Engineer: The target is a metal-dependent phosphohydrolase from Flavobacteriaceae, possibly just one domain of it: MDHCHSLLNNSRCGKLPYHNIQHTFEVYQYVQRIADYENLTPHEKEIVVLASLFHDTGNSNTYKGHEKVSAENAFRFLSNIGYPQDDIEKVCSCIEATQMPQAPKTKLEEIVCDADLAHLGTNGFRTKNKLLRSEWFKCLNKNYTDKEWLENNICFLESHTYFTRYGQDILFPKKQKNLQLLKQAYHRLLAKE

The starting design is a 63-residue minibinder: MTRAVRLLKELIEKAEDNGDDDEKDEYKEEIEFFKDFFEIVEKYEKEEEEDDDDDDDDDDEEE

What does the site look like?

Analyst: The structures and binding outcomes here all come from computation, with nothing measured. The site is mostly helical, with a hydrophobic stretch running from target I21, F25 and Y28 through L50, L53 and F54 to F77 and I81. The binder covers it with two helices, the second starting around position 23. Target E46 and R76 form salt bridges with binder R3 and E26.

Engineer: For the first step, is the E29D variant a stronger binder than the starting design?

Analyst: No, it is predicted to be equivalent. Binder E29, on the second helix, only grazes target S60, and the shorter aspartate meets target S11 instead. Either acid seems peripheral. The starting sequence remains the working design.

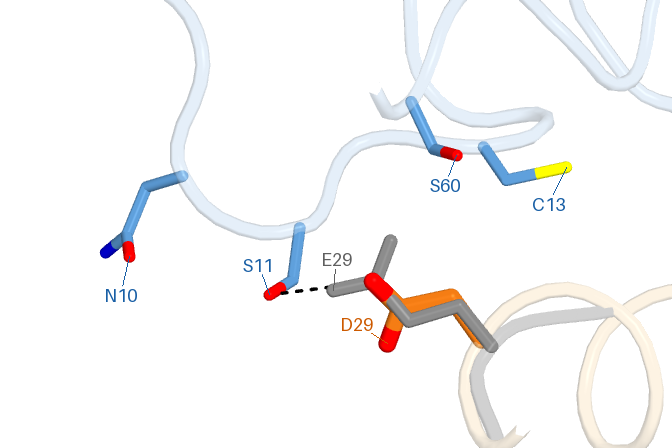
E29D near target S11 and S60, with the old side chain gray, the new one orange and target residues blue. These views use one predicted model apiece and draw its polar contacts as dashes; the discussion ignores those that don't recur across predictions.

Engineer: If we introduce A4M+F34L+F37W, should we expect the binder to improve?

Analyst: No, expect a steep decline. Binder A4, on the first helix, sits against target V49 and L50. On the second, F34 meets target L53 and F54, and F37 spans target I21, T24, F25, Y28 and L53. The variant has no reliable placement. Added bulk at 4 and 37 or lost bulk at 34 could be responsible.

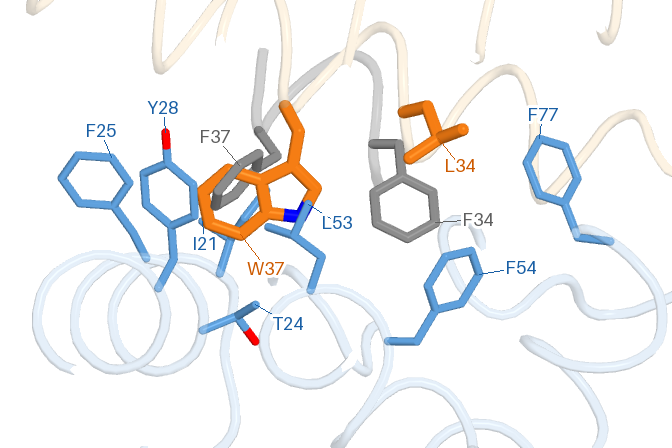
F37W and F34L with target I21, F25, Y28, L53 and F54.

Engineer: Is V5T+E30F+F34E tolerated without loss of affinity?

Analyst: No, much of the predicted affinity is lost. Binder V5 leans on target Y28, and E30 hydrogen-bonds to target N73 while touching F77. The new contacts cannot be modelled with confidence. F34E is a natural suspect, since it puts a charge against hydrophobic target L53 and F54, but it is not isolated.

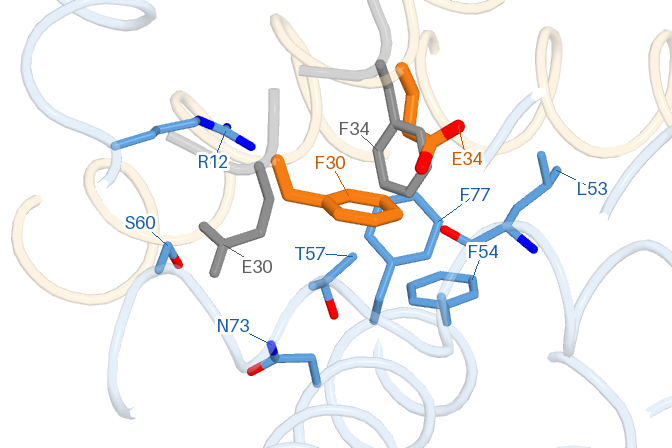
E30F and F34E with target L53, F54, N73 and F77.

Engineer: How would you classify F33V for affinity: enhancing, neutral or detrimental?

Analyst: Detrimental, by prediction. Binder F33 lies across target C13, G14, I21, T24 and T57, and with valine the docking becomes uncertain. A short, branched side chain probably cannot cover what the ring does.

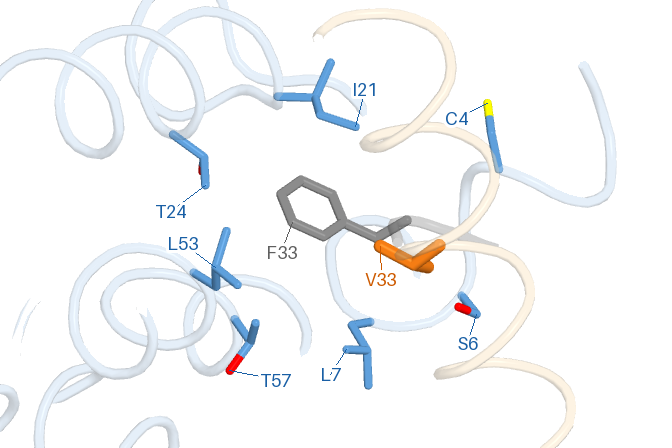
F33V with target I21, T24, L53 and T57.

Engineer: If the Y27I+F33I+I40M variant were made, would it lose grip on the target?

Analyst: Yes, its modelled grip would loosen. Binder Y27 rests against target R76 and F77 and hydrogen-bonds to N80, while I40 meets target I21 and F25. No dependable arrangement emerges for the variant. Losing the ring at 33 echoes F33V, though the other mutations may contribute.

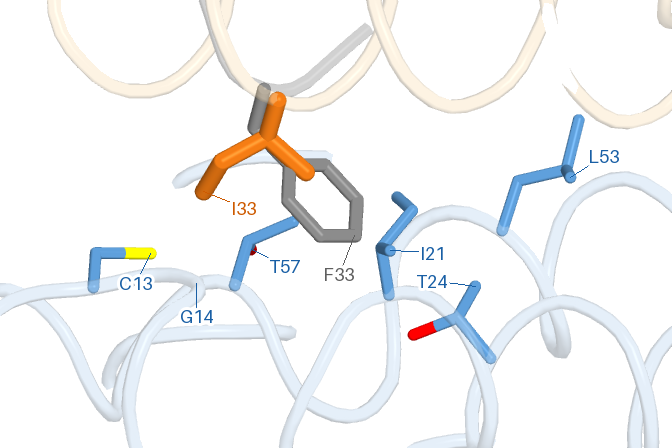
F33I with target C13, G14, I21, T24 and T57.

Engineer: Is E29R+F37Y+Y44M a stronger binder than the working design?

Analyst: No, it is predicted to be weaker, and its position on the target is unclear. It reverses a peripheral charge at 29, adds a hydroxyl to the ring at 37, and removes binder Y44, which touches target F25 and hydrogen-bonds to Q29. Burying that new hydroxyl or losing that bond could each be costly.

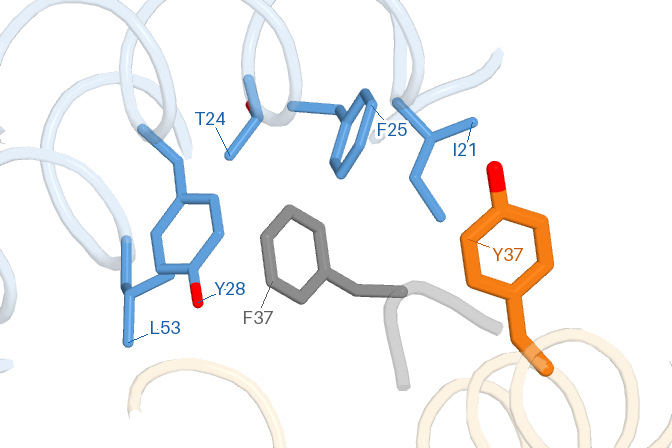
F37Y, laid onto the earlier design's pose, with target I21, T24, F25, Y28 and L53.

Engineer: With L11A, should we expect an improvement?

Analyst: Yes, improvement is expected. Alanine at this first-helix position still touches target F77 and I81, as leucine does. Binder L7 now reaches target E46, E10 reaches I81, and I12 reaches F77. The smaller side chain may let the helix settle closer. L11A enters the working design.

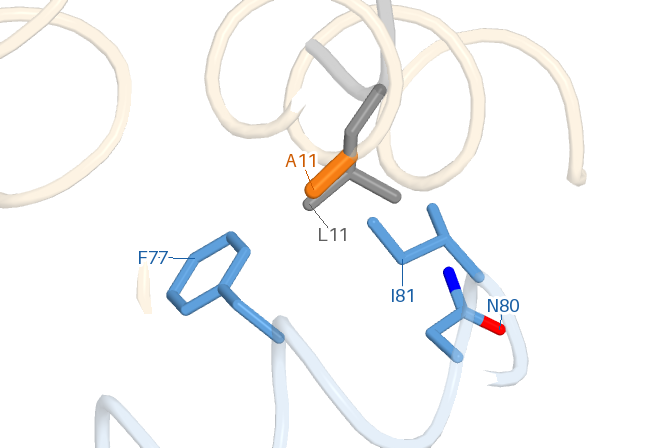
L11A with target F77, N80 and I81.

Engineer: Is E10P+K14R+D36Y tolerated?

Analyst: No, predicted affinity is lost. Binder E10 touches target I81, and K14 lies against N80 and I81, hydrogen-bonding to the N80 backbone. Neither replacement keeps a consistent contact, and position 36 still only brushes target I21. Proline may disrupt the first helix, but its share is unknown.

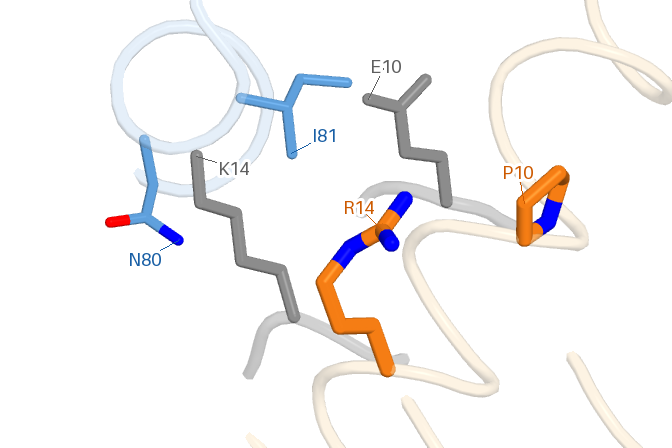
K14R and E10P with target N80 and I81.

Engineer: Is A15N+F33Q+F34L enhancing, neutral or detrimental?

Analyst: Strongly detrimental in the prediction, and the binder shifts. Binder A15 touches target F77, whereas asparagine only skims N80. Q33 keeps just target T57, and L34 trades target L53, F54 and T57 for F77. The paired rings plausibly hold the second helix in place.

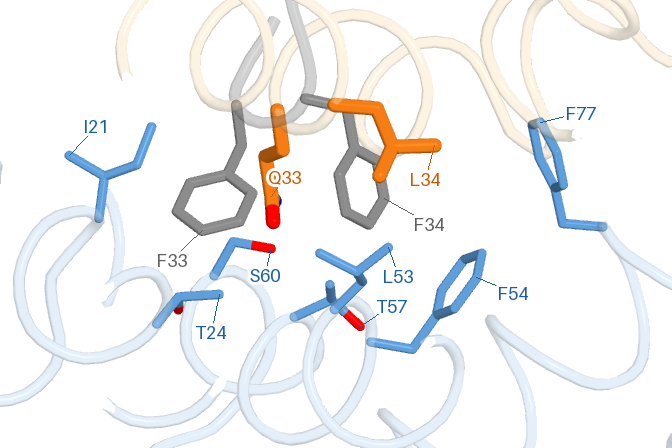
F33Q and F34L with target I21, T24, L53, F54, T57 and F77.

Engineer: Would A11M lose grip?

Analyst: Yes, its grip is expected to loosen. Methionine still meets target F77 and I81, but binder E10 loses target I81 and K14 loses its bond to the target backbone. With both leucine and methionine trailing alanine, space here seems tight.

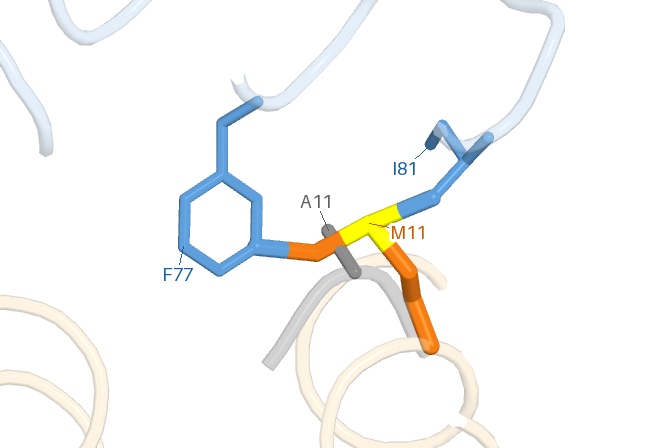
A11M with target F77 and I81.

Engineer: Is I31M a stronger binder than the working design?

Analyst: No, it is computed to be weaker. Both side chains touch target F77 from the second helix, and binder R3 even adds contact with target E46. The contacts do not explain the decline.

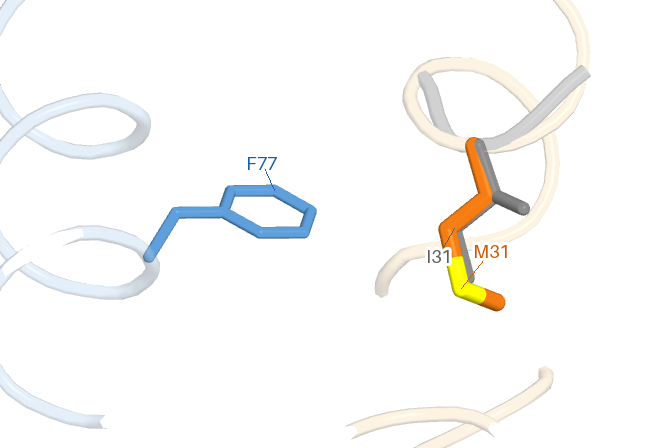
I31M with target F77.

Engineer: If we introduce Y27F, should the binder improve?

Analyst: Yes, improvement is expected. In the working design, binder Y27 rests against target R76 and F77, without its original hydrogen bond to N80. Phenylalanine keeps both neighbours and lies against N80 too. Binder L8 gains target L50 and F77, although the contacts of binder E10 and K14 with target I81 and N80 lapse. Shedding an unpaired hydroxyl may ease burial of the ring. Y27F is carried forward.

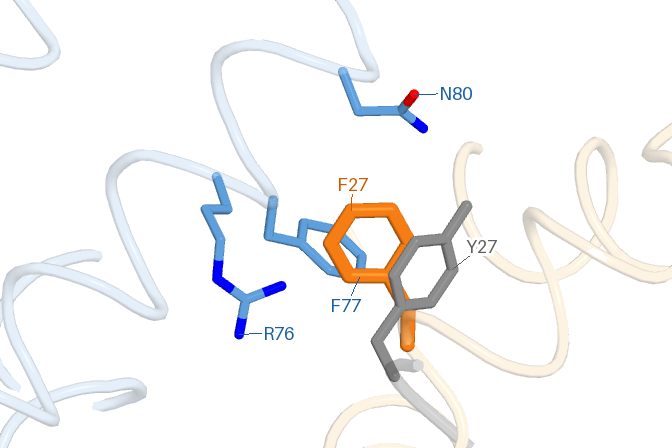
Y27F, with the old binder laid onto the new pose, beside target R76, F77 and N80.

Engineer: Is R3V tolerated without loss of affinity?

Analyst: No, predicted affinity drops. Binder R3, at the start of the first helix, forms a salt bridge with target E46. Valine is short and uncharged and hardly reaches it, so the lost pairing is the likely cause.

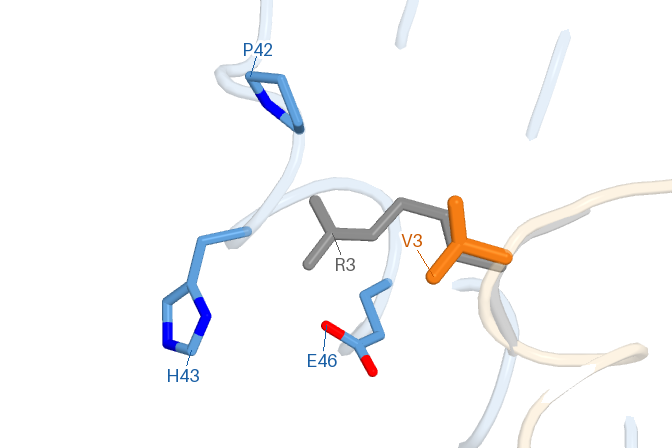
R3V with target P42, H43 and E46.

Engineer: How would you classify R3E+F34M+I40V?

Analyst: Severely detrimental, as modelled. Binder E3 has no lasting contact and may be repelled by target E46. M34 keeps target F54 but loses L53, while V40 retains target I21 and F25. That points toward positions 3 and 34 without separating them.

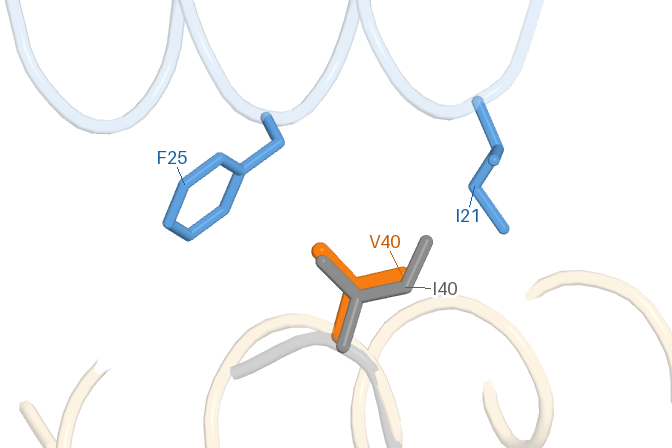
I40V with target I21 and F25.

Engineer: Would the E23L+E30L+D36E variant lose grip?

Analyst: No, its predicted grip would tighten. Binder E23 hydrogen-bonds to target N80, whereas L23 nestles against F77, N80 and I81. Binder E30, by now salt-bridged to target R76 and touching F77, becomes a leucine covering F54, T57 and F77. E36 makes fuller contact with target I21 than D36. Hydrophobic cover around target F77 may outweigh the lost polar bonds, but no single mutation can be credited. All three join the working design.

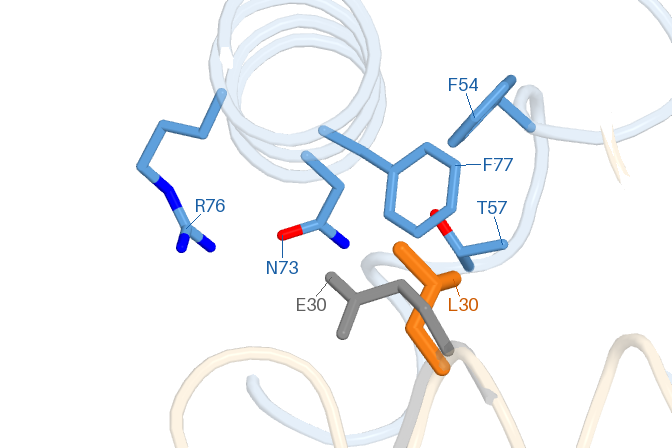
E30L with target F54, T57, N73, R76 and F77.

Engineer: Which design comes out best overall?

Analyst: The one carrying L11A+E23L+Y27F+E30L+D36E, predicted to bind far better than the start, with a confidently modelled interface: MTRAVRLLKEAIEKAEDNGDDDLKDEFKELIEFFKEFFEIVEKYEKEEEEDDDDDDDDDDEEE

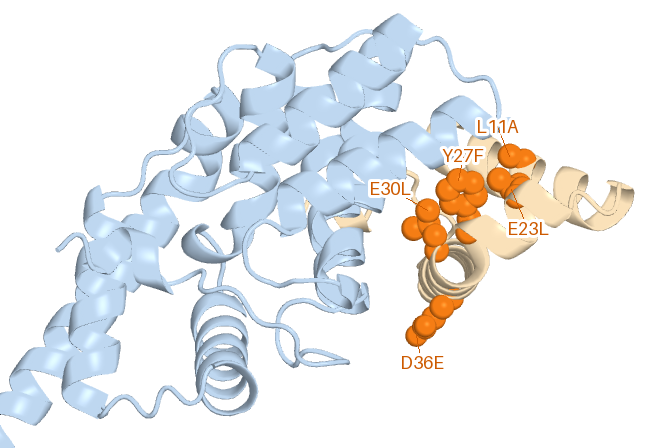
The whole final complex, with the target pale blue, the binder pale orange and side chains that differ from the start as orange spheres.

Engineer: What does this target want from a binder?

Analyst: The predictions favor an aromatic core at binder F33, F34 and F37, covering target I21, T24, F25, Y28, L53 and F54, with binder I40, V41 and Y44 continuing along target F25. Position 33 has the most direct support, since 34 and 37 change only in combinations. Around target F77 they favor phenylalanine at binder 27, isoleucine over methionine at 31, and, as a set with E36, leucines at 23 and 30. On the first helix, they favor a small residue at 11 and arginine at 3, facing target E46.

They disfavor bulk at binder 11, losing the ring at 33 and removing the positive charge at 3. Less certainly, they argue against replacing the rings at 34 and 37 or putting proline into the first helix.